The target is a histidine-containing phosphotransfer protein from Myrtoideae.

Target sequence (residues cited without a prefix): MMDLINSFLRDGDNSMRDLADLLNARNVDFTKVTTAAHLIKGGGNSLGGCRVVAAARALINASFDQDKLRCETSHEWVVNEYYHFRDILRTLYQMERAVINNESRRRG

Starting antibody Fv (heavy chain H: and light chain L:, each numbered sequentially): VH: DVQLQESGPSLVKPSQTLSLTCSVTGDSIRFPILSWIRKFPGNRLEYMGYVDPEDYPYYNPSLKSRISITRDTSKNQYYLDLNSVTTEDTATYYCANFGGKYWGQGTLVTVSA VL: DIVLTQSPATLSVTPGNSVSLSCRASQSVYNNLHWYQQKSHESPRLLIKAASTRMSGIPSRFSGSGSGTDFTLSINSVETEDFGMYFCQQNLRSPSTFGGGTKLEIK

Backbone model:
């Protein structure tokens, strides 16, 4: 569980930077937009982030249609849902760390 | 060009339902999330809520039992219903996309006997 | 609800001078803090998204900074068209909330 959270947060943070750069480019590389959005969707599915998955799906569909305006508006939703989900996951990670540390102290 | 436009009555009586429409120029799929926001006299902004692409509502708790936000993608329209209005619901009502880059022009709704 | 406290409520400035507007959140919103300008009889205009990203078409004299709970909108060399209301918004935690606004007016 913690390994999945750490991997998702790393990939998600990178995808947020990549998406911002990709969508600000003069010529949008929709293949790369789709790839970045799929990383978010896949990680969201694995960790139960239904809202971030819905947002990522909207961005993937917009990118498939090569609709820049729709990519822009879907991306804004992805960003907000990702950071909301990221906050939840960081809280769960800290709680899991505290449990592990307390168990180690009791054994030690 | 105008991408979003609010329409509806400018005057509503207390206890009635305020009903507004936001029309999207072109295909509403371009705005997967459309939000309703209002500005009270005195320049206070309140985020009212939205409905997501799966029609799940996200309402401001201050409005929870009185608000309904719906959409009709075949008409490229989003709707706001606010029940049981009082004079305190007098405001300029806006629709905007989720990220806040695109706003309608706003429509002033006065609640008065 | 996350409360956004903007200060000052009114800021009087002579054109050509620089100003800073403050927005403080009651709990961390990370960088999910957006700045809007609203002039009389106009819709809000998004200036800065995500604390520091200036929107296309916004003059370079506008800049945003901060993260977590403390955010600043800076206007370098205020021009006469900059007078009006300024709002911050967080859209991270439901419900989304706005600050109470800062009125920028001519001194």
């Amino acid at each position: 569980m913690m390994d999945l959270i750490n991997s998702f947060l790393r990939d998600g943070d990178n995808s947020m930077r990549d998406l911002a750069d990709l969508l600000n480019a003069r010529n949008v590389d929709f293949t790369k937009v789709t790839t970045a959005a799929h990383l978010i969707k896949g990680g969201g599915n694995s960790l139960g982030g239904c809202r971030v998955v819905a947002a990522a799906r909207a961005l993937i569909n917009a990118s498939f249609d090569q609709d820049k305006l729709r990519c822009e508006t879907s991306h804004e939703w992805v960003v907000n849902e990702y950071y909301h989900f990221r906050d939840i996951l960081r809280t769960l990670y800290q709680m899991e760390r505290a449990v592990i540390n307390n168990e180690s102290r009791r054994r030690g | 060009d105008v991408q979003l436009q609010e329409s509806g009555p400018s005057l509503v009586k207390p206890s009635q339902t305020l009903s507004l429409t936001c029309s999207v120029t072109g295909d509403s799929i371009r705005f997967p999330i459309l939000s309703w926001i209002r500005k009270f006299p005195g320049n206070r902004l309140e985020y009212m809520g939205y409905v997501d692409p799966e029609d799940y509502p996200y309402y401001n708790p201050s409005l929870k039992s009185r608000i309904s936000i719906t959409r009709d993608t075949s008409k490229n329209q989003y709707y706001l219903d606010l029940n049981s209005v009082t004079t305190e619901d007098t405001a300029t009502y806006y629709c905007a996309n989720f990220g806040g880059k695109y706003w309608g022009q706003g429509t002033l709704v006065t609640v008065s006997a | 609800d996350i409360v956004l406290t903007q200060s000052p409520a009114t800021l009087s400035v002579t054109p050509g001078n620089s100003v800073s507007l403050s927005c403080r959140a009651s709990q961390s919103v990370y960088n999910n803090l957006h700045w809007y300008q609203q002039k009389s009889h106009e819709s809000p205009r998004l200036l800065i998204k995500a604390a520091s990203t200036r929107m296309s078409g916004i003059p370079s004299r506008f800049s945003g900074s901060g993260s977590g709970t403390d955010f600043t909108l800076s206007i370098n060399s205020v021009e006469t068209e900059d007078f009006g209301m300024y709002f911050c918004q967080q859209n991270l935690r439901s419900p989304s909330t706005f600050g109470g606004g800062t009125k920028l007016e001519i001194k």

All structures and effects on binding described here are computed, and none has been measured.

## Variant 1

H:I29R, H:G99K, L:Y30F and L:R93Y are applied to the starting design, the first baseline. There, H:I29 rests against R70, H:G99 grazes E76, and L:Y30 and L:R93 hold D87 through a hydrogen bond and a salt bridge, respectively. The variant is predicted to bind far worse. No reliable complex emerges; removing both partners of D87 is a plausible but unisolated cause.

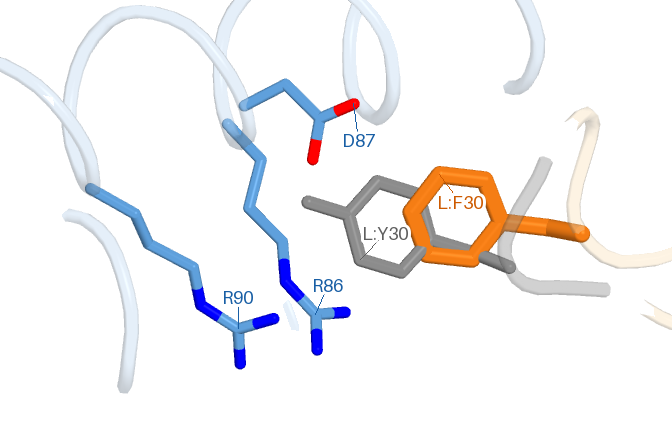
L:Y30F near R86, D87 and R90, with the old side chain gray, the new one orange and target residues blue. In every panel, a dashed line is a polar contact in that particular model; the text follows the consensus of the predictions, so the two can differ.

## Variant 2

L:N91F replaces an asparagine that only brushes N80. The predicted effect is strongly negative. The antibody cannot be placed with confidence, perhaps because a rigid, nonpolar ring suits these polar surroundings poorly.

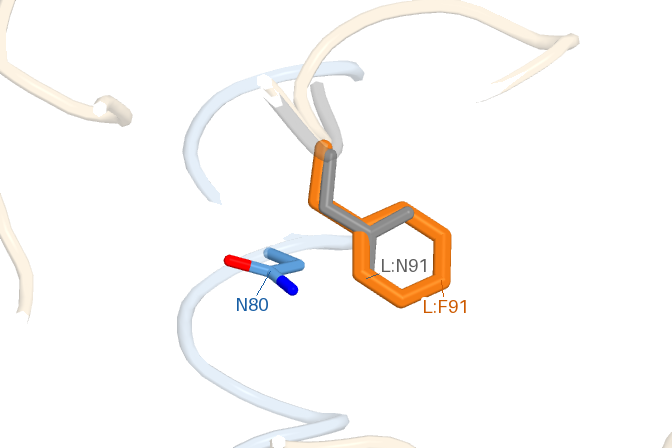
L:N91F beside N80, overlaid on the baseline pose.

## Variant 3

This variant combines H:D52N, H:Y102L, L:L92D and L:R93K. In the baseline, H:D52 touches W77, H:Y102 contacts L69 and hydrogen-bonds to E72, L:L92 lies against Y83 and H84, and L:R93 pairs with D87. The calculation strongly disfavors the set. The resulting geometry is uncertain, though placing a charge against Y83 may contribute.

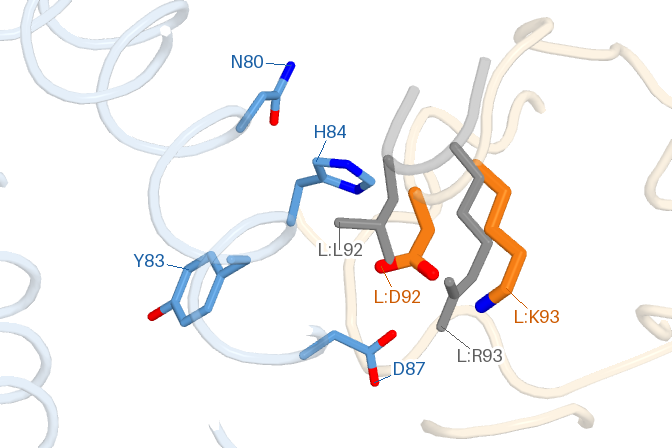
L:L92D and L:R93K on the baseline pose, with N80, Y83, H84 and D87.

## Variant 4

The mutations are H:I29V, H:R30F, H:P32T and H:F98L. The first three positions together cover L69, R70, T73 and S74, while H:F98 sits against W77 and N80. Predicted binding is much worse. Without a dependable structure, the loss cannot be traced to any one mutation.

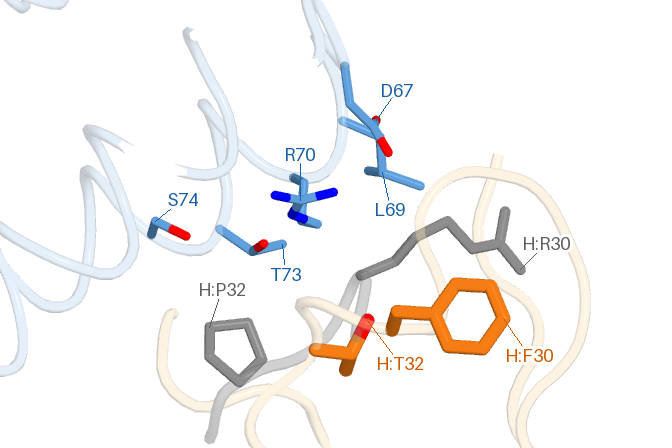
H:R30F and H:P32T on the baseline pose, near L69, R70, T73 and S74.

## Variant 5

H:Y102S shortens the tyrosine that touches L69 and hydrogen-bonds to E72. It is heavily disfavored by the calculation. The binding mode is unresolved, but serine is probably too short to replace either contact.

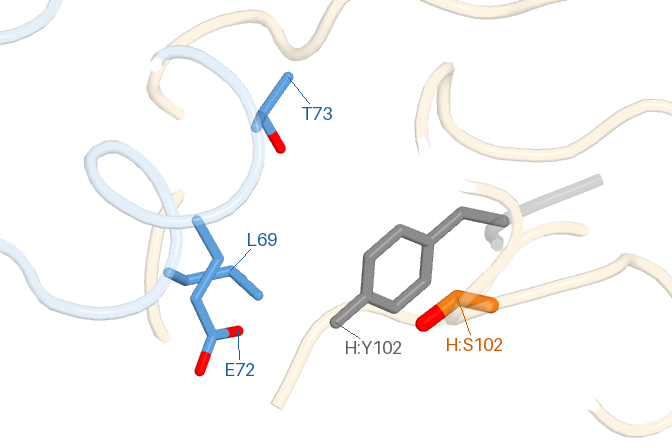
H:Y102S with L69, E72 and T73.

## Variant 6

H:Y56L and L:N32R alter two residues that make no consistent contact with the target. The variant is predicted to bind better and becomes the baseline.

L:R32 forms a salt bridge with E76 and lies along V79 and Y83, whereas H:L56 still has no stable partner. Elsewhere, L:K49 also pairs with E76, L:Y30 meets Y83, and H:N97 loses its hydrogen bond to E76. The arginine is the likelier contributor, since it offers both reach and a complementary charge, but it is not tested alone.

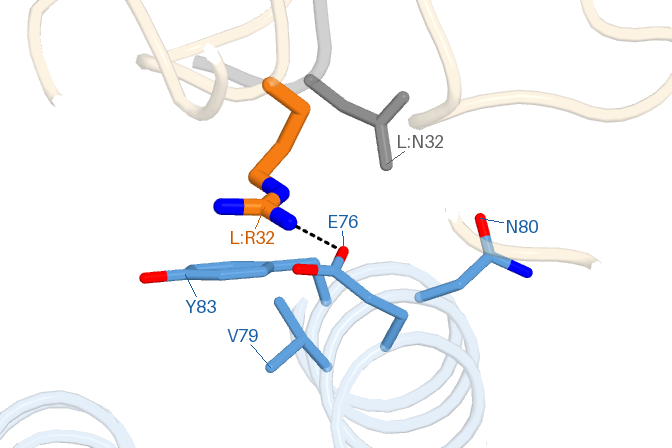
L:N32R among E76, V79, N80 and Y83.

## Variant 7

H:P53T, H:G99M, H:K101R and L:N91R enter together. Beforehand, H:P53 touches W77, H:K101 pairs with E72, and H:G99 and L:N91 just reach E76 and N80, respectively. The predicted effect is positive, and all four are carried forward.

H:T53 retains W77, H:M99 lies across E72 and E76, H:R101 keeps the salt bridge and adds L69, and L:R91 forms a salt bridge with E76. Longer side chains appear to cover this acidic patch more fully. H:Y50 also gains a hydrogen bond to E81, and H:L56 and H:P57 engage R51. H:F31 and H:Y58 lose packing contacts, and L:Y30 loses its bond to D87.

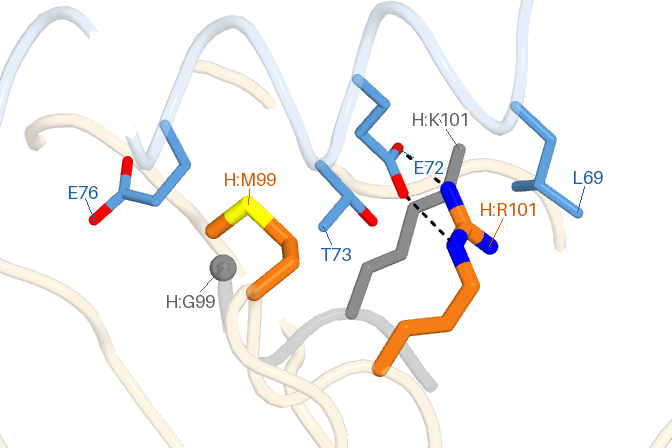
H:G99M and H:K101R with L69, E72, T73 and E76.

## Variant 8

H:M99G and L:R91N restore two starting residues, replacing the methionine on E72 and E76 and the arginine paired with E76. The variant is predicted to bind far worse. H:G99 makes no lasting contact, L:N91 forms a backbone hydrogen bond with N80, and contacts with R51 and R70 are lost elsewhere. Reduced coverage of E76 may be responsible.

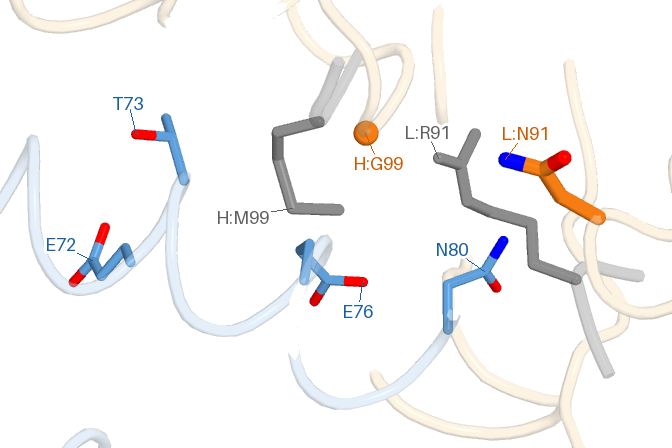
L:R91N and H:M99G near E72, T73, E76 and N80.

## Variant 9

L:R91N alone exchanges the arginine paired with E76, leaving H:M99 in place. The calculation strongly disfavors it. The asparagine only skims N80, and H:L56 and H:P57 again release R51. Although L:K49 picks up E76, the result suggests that the salt bridge from L:R91 is hard to replace.

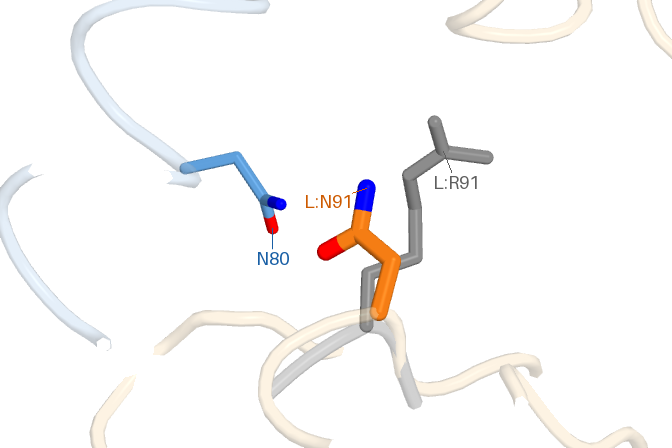
L:R91N beside N80, with the baseline binder overlaid on the new pose.

## Variant 10

H:N97Q lengthens a residue now hydrogen-bonded to T73, and L:R93A trims the arginine paired with D87. The predicted effect is large and negative. No trustworthy pose is found. Alanine cannot form the salt bridge and glutamine may misplace its amide, but these effects are not separated.

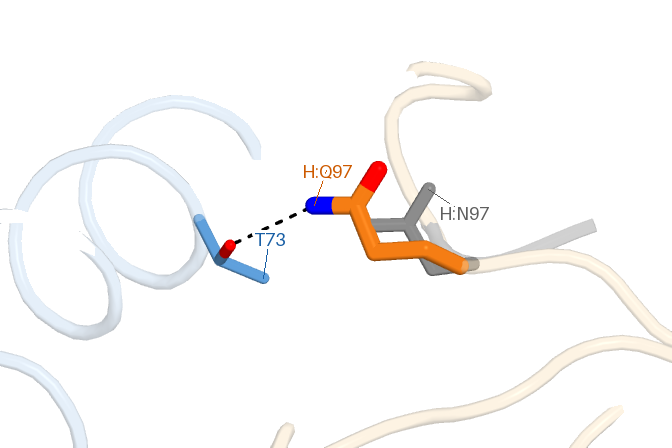
H:N97Q next to T73.

## Variant 11

H:D52Y replaces an aspartate that pairs with R51 and touches W77. Predicted binding is about the same, and the baseline stands. The tyrosine keeps the W77 contact, while H:Y50 gains hydrogen bonds to R51 and W77. These gains may offset the loss of the salt bridge and of some packing elsewhere.

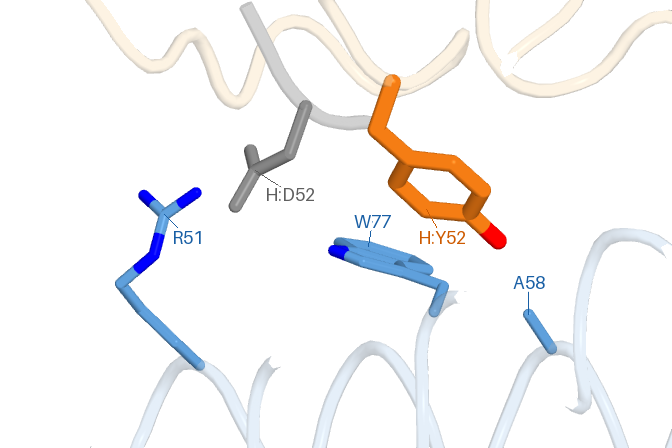
H:D52Y with R51, A58 and W77.

## Variant 12

L:H34F changes a histidine that hydrogen-bonds to E76. The mutation is favored by the calculation and joins the baseline. The phenyl ring now rests against E76. With L:R32 and L:R91 already balancing that charge, close packing may be worth more here than another polar partner.

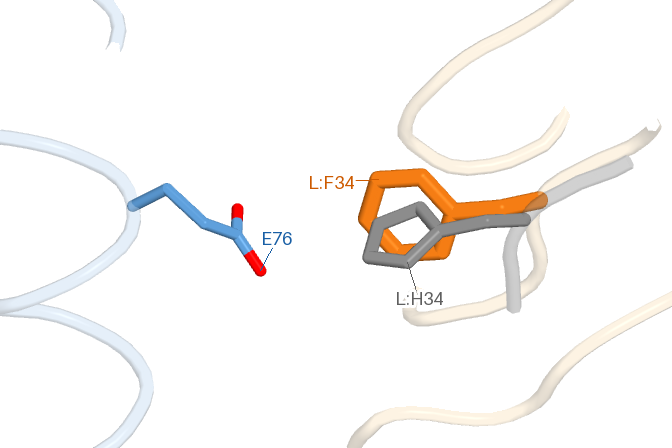
L:H34F beside E76.

## Variant 13

The mutations are H:I29E, H:E54M, H:P57E and L:S94L. In the baseline, H:E54 pairs with R57, H:P57 makes a backbone hydrogen bond with R51, and H:I29 and L:S94 lightly touch R70 and H84, respectively. The predicted effect is roughly neutral, and none is kept.

H:M54 trades the salt bridge for contact with C50 and A54, H:E57 preserves the backbone bond, L:L94 settles on H84, and H:E29 has no regular partner. Added nonpolar contact may balance the lost charge pair.

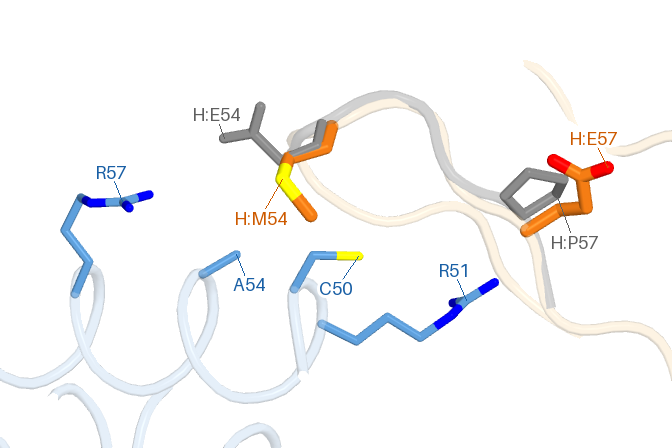
H:E54M and H:P57E near C50, R51, A54 and R57.

## Variant 14

L:R91H puts histidine in place of the arginine paired with E76. The variant is predicted to bind much worse. Histidine instead contacts N80, with a backbone hydrogen bond, and H:Y50 loses its own bond to N80. Shorter and mostly neutral, histidine probably lacks the reach and charge to engage E76.

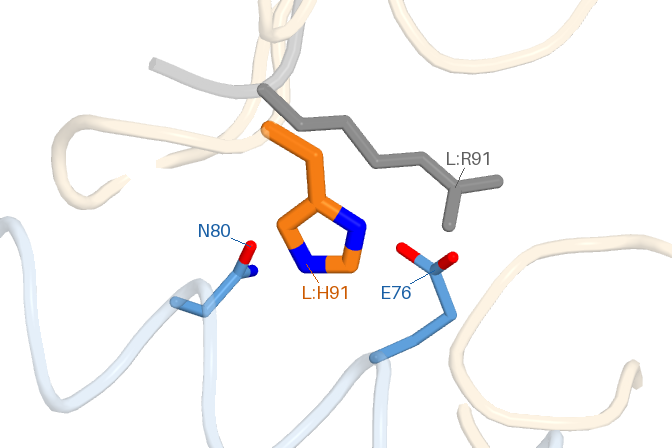
L:R91H with E76 and N80.

## Variant 15

H:D52W and L:R91I replace the aspartate at R51 and W77 and the arginine at E76. The calculation strongly disfavors the pair. No convincing complex is obtained. Both salt bridges become impossible, and the earlier single mutations point to the loss of L:R91 as the likelier cause.

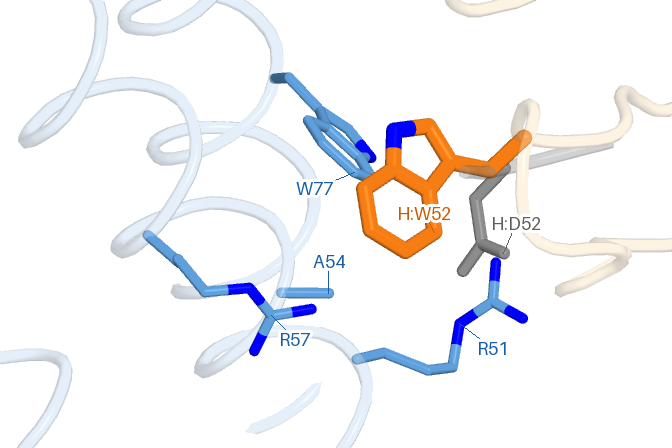
H:D52W among R51, A54, R57 and W77.

## What the predictions favor

The best design is variant 12, which is predicted to bind far better than the start and has a confidently modelled interface. It carries H:P53T, H:Y56L, H:G99M, H:K101R, L:N32R, L:H34F and L:N91R.

Final sequence: VH: DVQLQESGPSLVKPSQTLSLTCSVTGDSIRFPILSWIRKFPGNRLEYMGYVDTEDLPYYNPSLKSRISITRDTSKNQYYLDLNSVTTEDTATYYCANFMGRYWGQGTLVTVSA VL: DIVLTQSPATLSVTPGNSVSLSCRASQSVYNRLFWYQQKSHESPRLLIKAASTRMSGIPSRFSGSGSGTDFTLSINSVETEDFGMYFCQQRLRSPSTFGGGTKLEIK

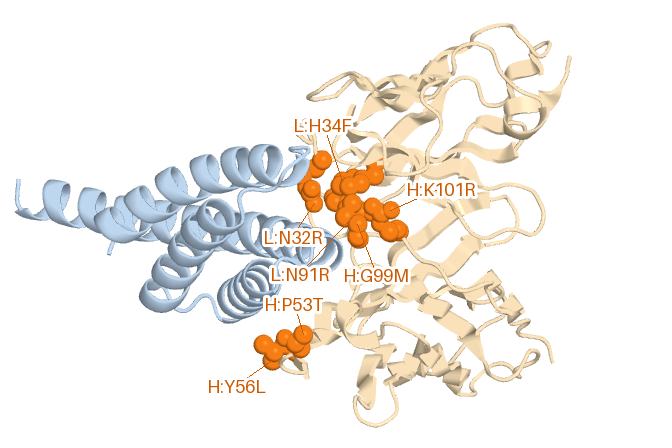
The final complex, with the target pale blue, the binder pale orange and side chains that differ from the start as orange spheres.

The predictions favor long, positively charged side chains facing the helical patch at E72 and E76, with nonpolar packing alongside. Single mutations support arginine at L:91 and phenylalanine at L:34. L:R32, H:M99 and H:R101 fit the same pattern, although their support comes from combined changes. Tyrosine at H:102 is strongly preferred to serine in the starting design.

Around this center, the modelled interface uses H:I33 and H:F98 against W77, L:Y30 and L:L92 against Y83, and L:R93 opposite D87. The acidic H:D52 and H:E54 meet R51 and R57, but appear replaceable when other contacts compensate.

The clearest change to avoid is a shorter or uncharged residue at L:91. Replacing L:R93 also looks risky: every variant that does so is predicted to bind far worse, although each carries other mutations too.